# Minibinder substitutions against the hydroxylase CYB_2270

The target is the PKHD-type hydroxylase CYB_2270 from Synechococcus sp.

Target sequence: MILCIGDVLSLAELQQILSLIADAEFVDGALTAGWNARLVKNNRQMPKGSLQQRKIEEIILAALERNLLFQMAARPKLIHSILISCYEAGMSYGTHTDDALMLDRHQLMRTDISFTLFLSAPEDYDGGELKIESSEGEQAYKLPAGALILYPASTLHRVEPVTRGIRYAAVSWVQSLIRDPQEREILFDLQTVRQQMFQESGKTRHFDLISKVYANLLRKWAEL

Starting binder: FGYRLEIDEDGNYLIYDEDGDLVAKAPRAEPHDDPDDSLVVLQYENKDGKTVYLFVTLDDTLSVIIRM

This is the structural model for those sequences.
Amino acid sequence: MILCIGDVLSLAELQQILSLIADAEFVDGALTAGWNARLVKNNRQMPKGSLQQRKIEEIILAALERNLLFQMAARPKLIHSILISCYEAGMSYGTHTDDALMLDRHQLMRTDISFTLFLSAPEDYDGGELKIESSEGEQAYKLPAGALILYPASTLHRVEPVTRGIRYAAVSWVQSLIRDPQEREILFDLQTVRQQMFQESGKTRHFDLISKVYANLLRKWAEL
Amino acid sequence: FGYRLEIDEDGNYLIYDEDGDLVAKAPRAEPHDDPDDSLVVLQYENKDGKTVYLFVTLDDTLSVIIRM
Repeated sequence: MILCIGDVLSLAELQQILSLIADAEFVDGALTAGWNARLVKNNRQMPKGSLQQRKIEEIILAALERNLLFQMAARPKLIHSILISCYEAGMSYGTHTDDALMLDRHQLMRTDISFTLFLSAPEDYDGGELKIESSEGEQAYKLPAGALILYPASTLHRVEPVTRGIRYAAVSWVQSLIRDPQEREILFDLQTVRQQMFQESGKTRHFDLISKVYANLLRKWAEL
Repeated sequence: FGYRLEIDEDGNYLIYDEDGDLVAKAPRAEPHDDPDDSLVVLQYENKDGKTVYLFVTLDDTLSVIIRM
């Protein structure tokens, strides 16, 4: 299941983040890659733990916490430290899959979901599409600034070369309460239908039964 | 994503796409004990054949998911 979520950041939050980026130092992005991903990673990153990185991370985590759609779709248990990436003209990230397990702040986490929060407006750069491989082929994504894409971390993906401007994005990983991507999709579909039934007909017997099914599947599948 | 929310004279939500076309209309949400039950959830198929979910919270905030 791949979801694009609009307006995760408010305009004020986006402007604050871009102001912090303007004052920030960026270093070689290969410093955070494993040896084989390093072969294809050609970008820059904000230093982990820098003043600007910590401030930007606080804004983004607060935005994700209040976003009911992100919470419903991802069911987050742990969210990795936010990586702030930068692609200038000639930079790219070749095809790779993310590490299945990550050590973040001395805590081991499983990467169930990857997300990219776009910080640059799409008209401000050329190229730089996130390309994701699926069973249905390859699709390209270039979202508006403040929009977020969720996708299974188990995918092969890449960032196409930037040919003009600068692509800024926030990247991270989620350990979900729901390990299985198909179970996350089932829960998402049930919740949307359940809400539509309530909207159309209120608290009915069918709504109560679907509410019971949804709650019991969540109890059955959630890993606290 | 360029979506716009208006509220009409009767208190209904009117939701327009980026081209200004009306894509959804619904009564405003009523408060409920479970906040997840207080969302207005609408869906339609966009011009690219993708399912779009339109969520409106009790504070009249529109949020949009495009299912890829």

Every structure and binding effect here is a computational prediction, not a measurement.

## The binder's sheet against the target helices

The first candidate carries Q43T in binder strand 4, where the glutamine only grazes target Q196. Predicted affinity is essentially unchanged, so the starting binder remains the parent sequence. The threonine hydrogen-bonds to Q196, but that may do little more than replace a bond to water.

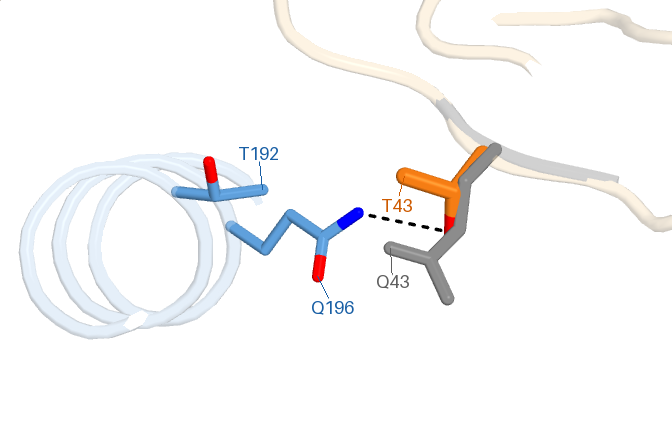
Binder Q43T near target T192 and Q196, with the old side chain gray, the new one orange and target residues blue. In every panel, a dashed line is a polar contact in that particular model; the text follows the consensus of the predictions, so the two can differ.

V41Y, on the same strand, replaces a valine that rests against target Q195 and Q196 and makes a backbone hydrogen bond to Q199. The substitution is predicted to be harmless, without benefit, and is not kept. Tyrosine preserves those contacts and reaches target T192, a gain perhaps offset by losses elsewhere.

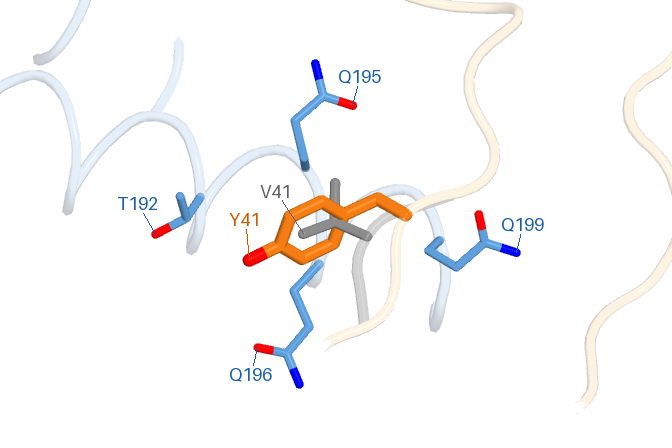
Binder V41Y beside target T192, Q195, Q196 and Q199.

In strand 5, F55L changes a ring that lies against target L69 and M72. The computed effect is neutral, and the parent sequence stays. Leucine holds on to L69 but loses M72, suggesting that a smaller hydrophobic side chain is enough here.

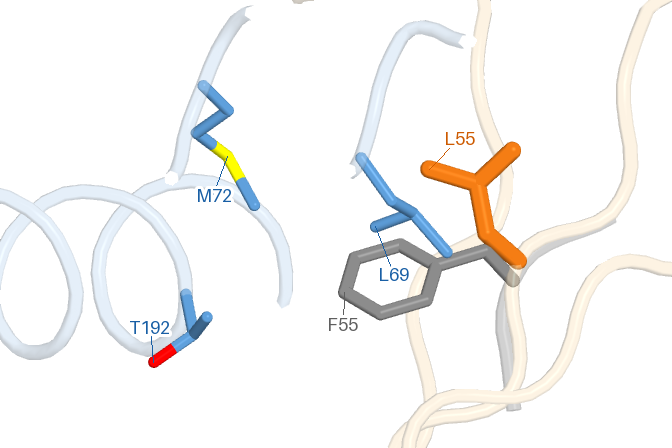
Binder F55L with target L69, M72 and T192.

## The terminal strand and its surroundings

R67V, in strand 6, replaces an arginine that contacts target L3 and E185 and forms salt bridges with E185 and D189. It is predicted to weaken binding and is dropped. Valine retains only L3, so the likely cost is leaving the acidic patch without a positive partner.

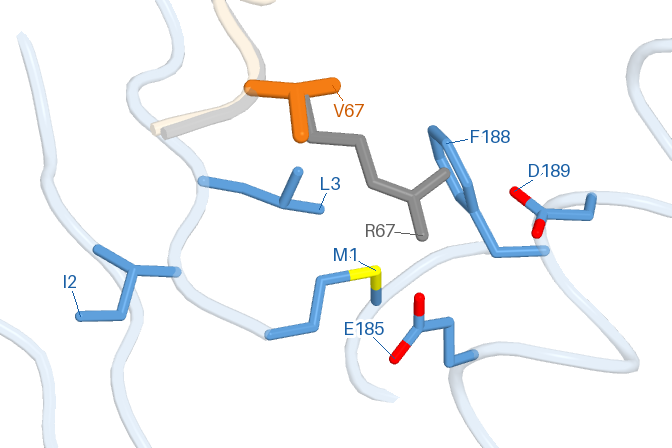
Binder R67V with target L3, E185, F188 and D189.

The next candidate combines D36T, L42T, I65L and M68L. Binder D36 makes a backbone hydrogen bond to target Q195, and binder L42 skims target Q196 and Q199. Binder I65 sits among target L3, I5, L69 and F188, while binder M68 pairs its backbone with target I2 and touches I2, C4 and Y141.

Predicted affinity decreases, and the set is discarded. Both new leucines keep their predecessors' contacts, position 42 stays peripheral, and binder T36 loses the hydrogen bond. That loss or a subtler change in fit could matter, but no single substitution can be blamed.

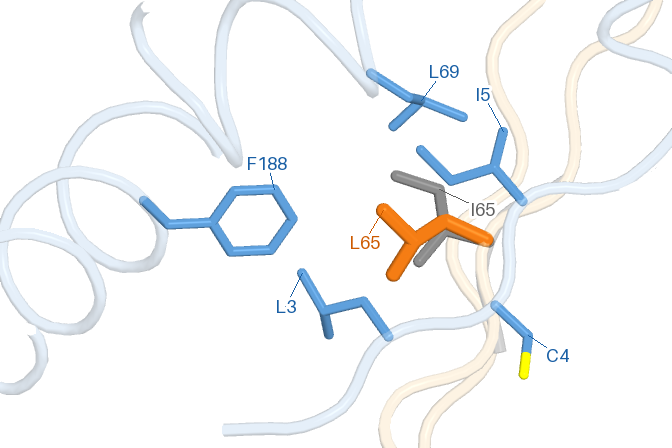
Binder I65L among target L3, I5, L69 and F188.

Y53V alters a strand 5 tyrosine that leans on target F188 and T192. This is computed to be unfavorable, so tyrosine stays. Valine loses F188 and hardly reaches T192, probably because it is too short to span the gap to that helix.

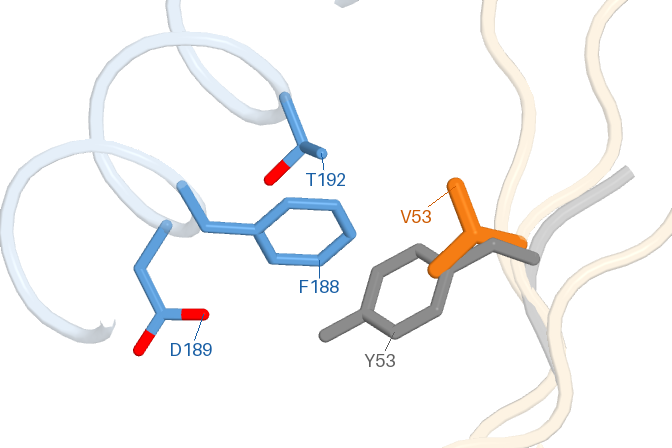
Binder Y53V facing target F188, D189 and T192.

A26T, H32T, D36T and V41L come together. In the parent sequence, A26 brushes target Q199, H32 lies on target F198, D36 bonds to target Q195, and V41 meets target Q195, Q196 and Q199. Predicted binding holds level, and none is carried forward.

Binder T26 gains a hydrogen bond to target Q199 and binder L41 contacts target T192 and Q195, while the threonines at 32 and 36 largely disengage. Gains and losses may cancel.

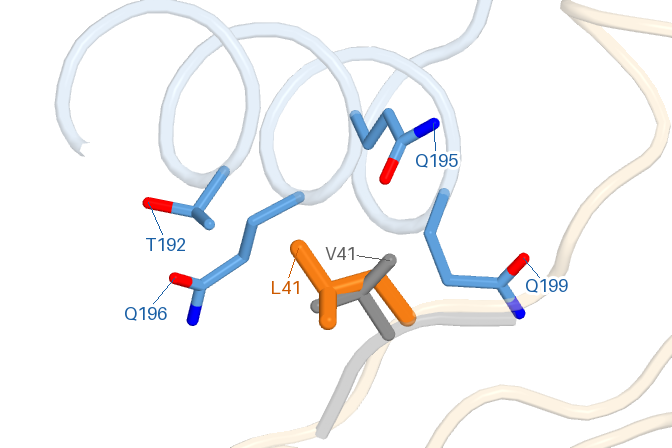
Binder V41L with target T192, Q195, Q196 and Q199.

M68Q changes the binder's last residue, which lies against target I2, C4 and Y141. It is predicted to be slightly harmful and is left behind. Glutamine keeps the same neighbors and the backbone pairing with I2, so the local contacts do not explain the difference. An amide may suit this largely nonpolar spot a little less well.

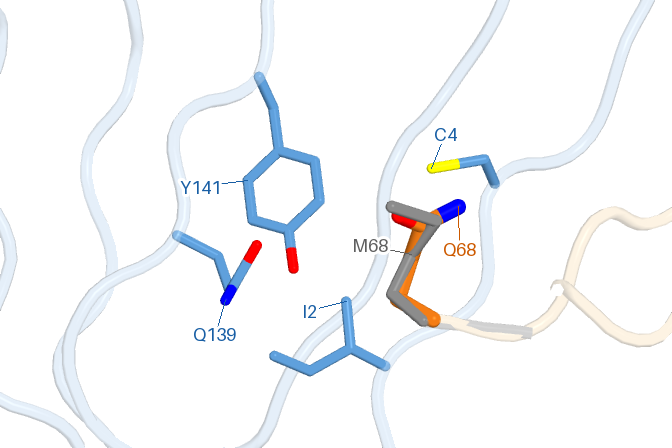
Binder M68Q near target I2, C4, Q139 and Y141.

## The acidic loop

D37L replaces a binder loop aspartate that forms a salt bridge with target R194. Predicted affinity increases greatly, and this candidate becomes the parent sequence.

Leucine settles against target F198 and F207, while binder D34 takes over the salt bridge to R194 and binder Q43 gains a hydrogen bond to target Q196. The likely explanation is that leucine shields aromatic surface from water, which aspartate does poorly. With another acidic residue close by, the loop can do this without giving up its charge pairing.

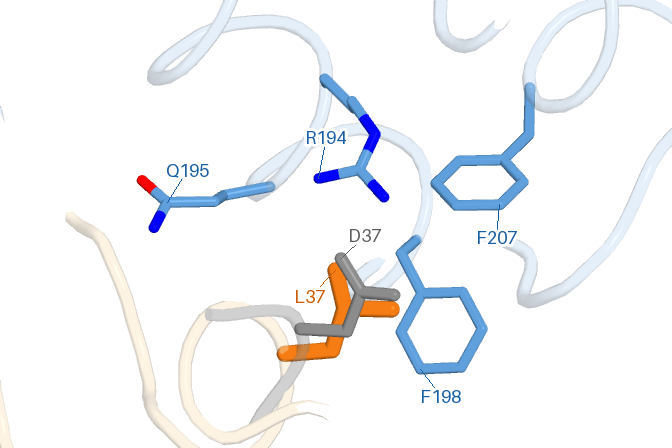
Binder D37L with target R194, Q195, F198 and F207.

## The center of the sheet and its flanks

I65E puts glutamate in place of the strand 6 isoleucine surrounded by target L3, I5, L69 and F188. It is predicted to weaken binding severely and is rejected. No reliable bound arrangement emerges, so new contacts cannot be assigned. Burying a negative charge among hydrocarbon side chains is the probable problem.

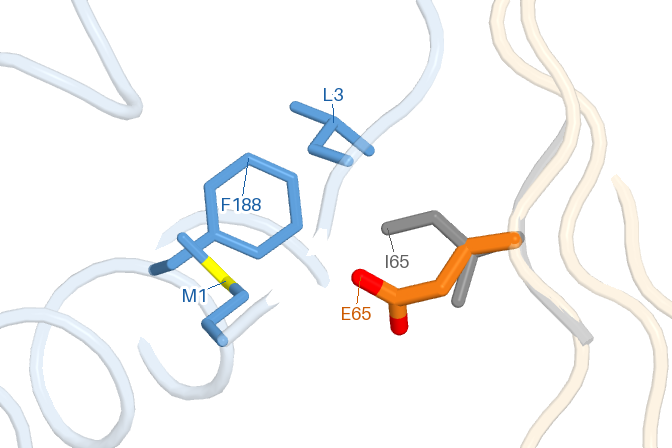
Binder I65E near target M1, L3 and F188, with the old binder laid onto the new pose.

Another candidate brings together L39P, Q43T, S63Q and I65A. Beforehand, binder L39 only brushes target L68, Q195 and Q199, and binder Q43 bonds to target Q196. Binder S63 touches target L69, and binder I65 occupies the hydrophobic patch just described. The combination is predicted to strengthen binding and becomes the parent sequence.

Proline now rests on target L68 and makes a backbone hydrogen bond to Q195, and threonine maintains the bond to Q196. Glutamine reaches the backbone of target R66 and L68 with hydrogen bonds and lies along N67. Alanine keeps target L3, I5 and L69 but loses F188. Better engagement around target L68 plausibly helps, though the credit cannot be divided and alanine may merely be tolerated.

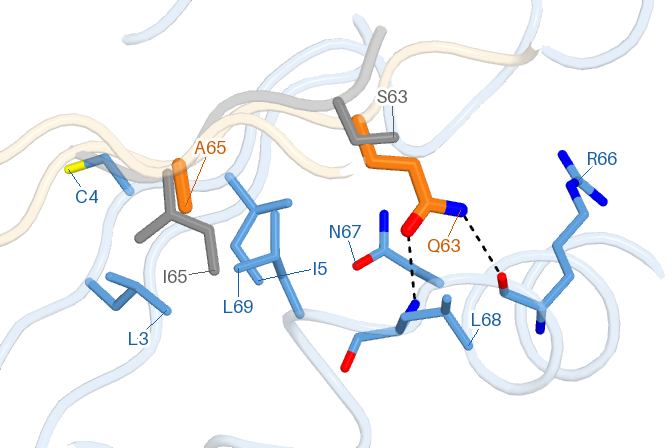
Binder I65A and S63Q with target L3, I5, R66, N67, L68 and L69.

L42Q changes a strand 4 leucine in marginal contact with target Q196. It is computed to be slightly favorable and joins the parent sequence. Glutamine only grazes target Q196 and Q199, while binder D36 trades a salt bridge with target R194 for a hydrogen bond to Q191. These contacts offer no clear reason for the gain.

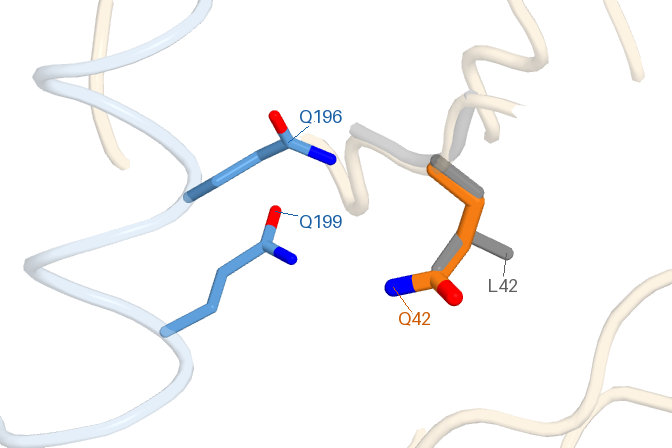
Binder L42Q beside target Q196 and Q199.

## The chain ends and the paired strands

F1S, D36H, Q63N and I66F are tested as a group. Binder F1 covers target C4, I5, G6, P144 and A147, with a backbone hydrogen bond to D7. Binder D36 bonds to target Q191 and Q195, binder Q63 bonds to the target backbone at R66 and L68, and binder I66 pairs backbones with target C4.

Predicted affinity decreases sharply, and the parent sequence stands. Serine bonds to target D7 but loses the ring's packing, histidine and asparagine lose their predecessors' hydrogen bonds, and phenylalanine preserves the strand pairing. Asparagine may be too short to reach the target backbone, but that is only one possible cause.

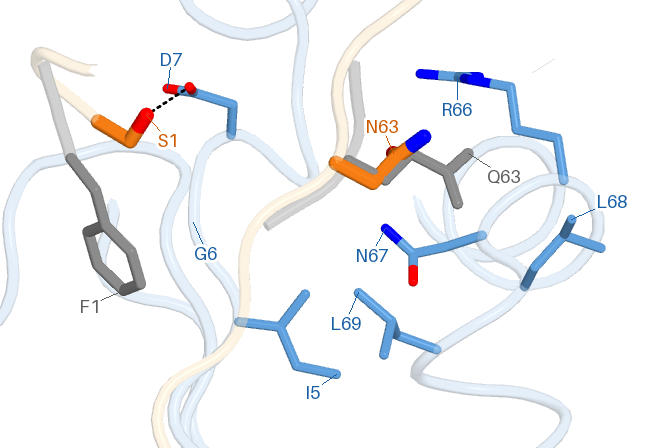
Binder F1S and Q63N with target I5, G6, D7, R66, N67 and L68.

F1M alone replaces the ring spanning target C4, I5, G6, P144 and A147. It is predicted to be harmless but no improvement, so it is not adopted. Methionine keeps only the G6 contact and the backbone bond to target D7. The ring apparently contributes less than its broad footprint suggests.

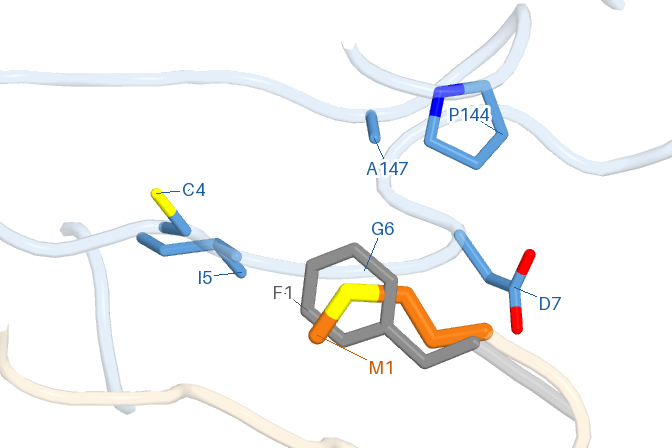
Binder F1M with target C4, I5, G6, D7, P144 and A147.

Next come V41N, T57A, V64F and I66W together. Binder V41 meets target Q195, Q196 and Q199, binder T57 touches target L68, and binder V64 and I66 pair backbones with target G6 and C4, respectively. The set is computed to be strongly unfavorable and is dropped.

Asparagine bonds to the backbone of target Q195 and Q196 but loses Q199, and alanine lets go of L68. Both aromatics keep the strand pairing and add packing, while binder F1 loses target C4 and I5. Crowding along the paired strands is plausible, since the I66F group also fares poorly, but neither candidate isolates position 66.

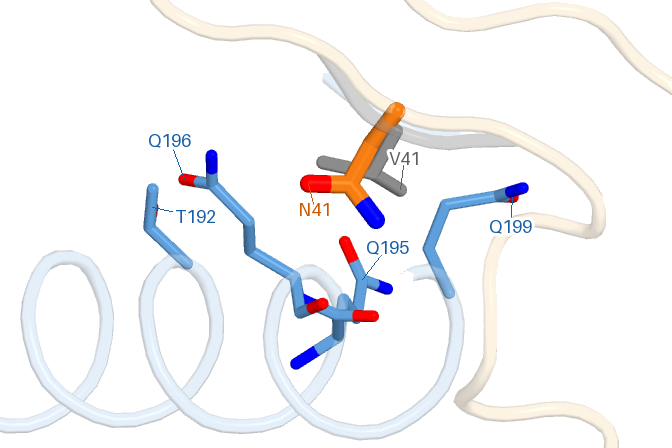
Binder V41N beside target T192, Q195, Q196 and Q199.

F1K, P39Q, F55V and M68H form another candidate. They replace the ring near target G6 and P144, the proline on target L68, the ring on target L68, L69 and M72, and the methionine on target I2, C4 and Y141. Predicted affinity barely moves, and the parent sequence is retained.

Lysine makes no lasting contact, glutamine still touches L68, valine keeps L68 and L69, and histidine preserves the terminal contacts. These positions seem fairly tolerant, although opposing effects could be hidden.

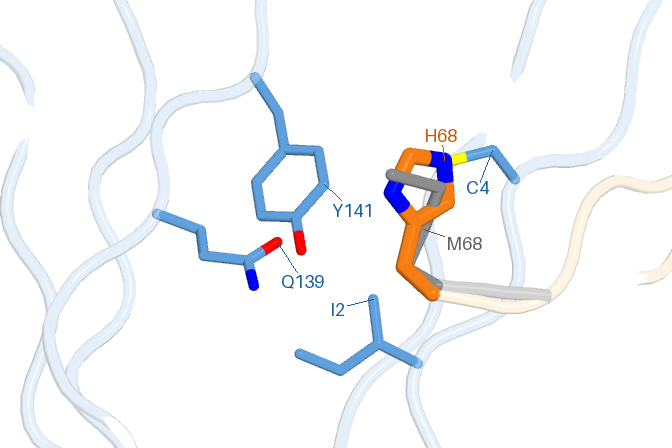
Binder M68H near target I2, C4, Q139 and Y141.

## The whole interface

The best design carries D37L, L39P, L42Q, Q43T, S63Q and I65A, and its predicted binding is far stronger than the starting binder's.

Final sequence: FGYRLEIDEDGNYLIYDEDGDLVAKAPRAEPHDDPDLSPVVQTYENKDGKTVYLFVTLDDTLQVAIRM

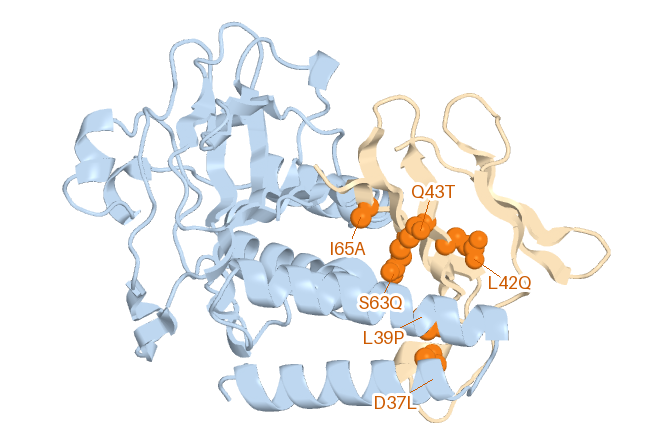
The final complex, with the target pale blue, the binder pale orange and side chains that differ from the start as orange spheres.

The predictions favor a binder whose residues 64, 66 and 68 pair backbones with target G6, C4 and I2. The clearest side-chain preferences are leucine at binder position 37 for target F198 and F207, a large residue such as tyrosine at 53 for target F188 and T192, and arginine at 67 for target E185 and D189. Position 65 is best kept nonpolar, though it can be small. Glutamine at 63 has support only from combined substitutions, and glutamine at 42 offers a slight edge.

Binder positions 1, 39, 43 and 55 appear more forgiving. The predictions argue against a negative charge at 65, valine at 53 or 67 and, mildly, glutamine at 68. With less certainty, they also discourage bulky aromatics at 64 and 66.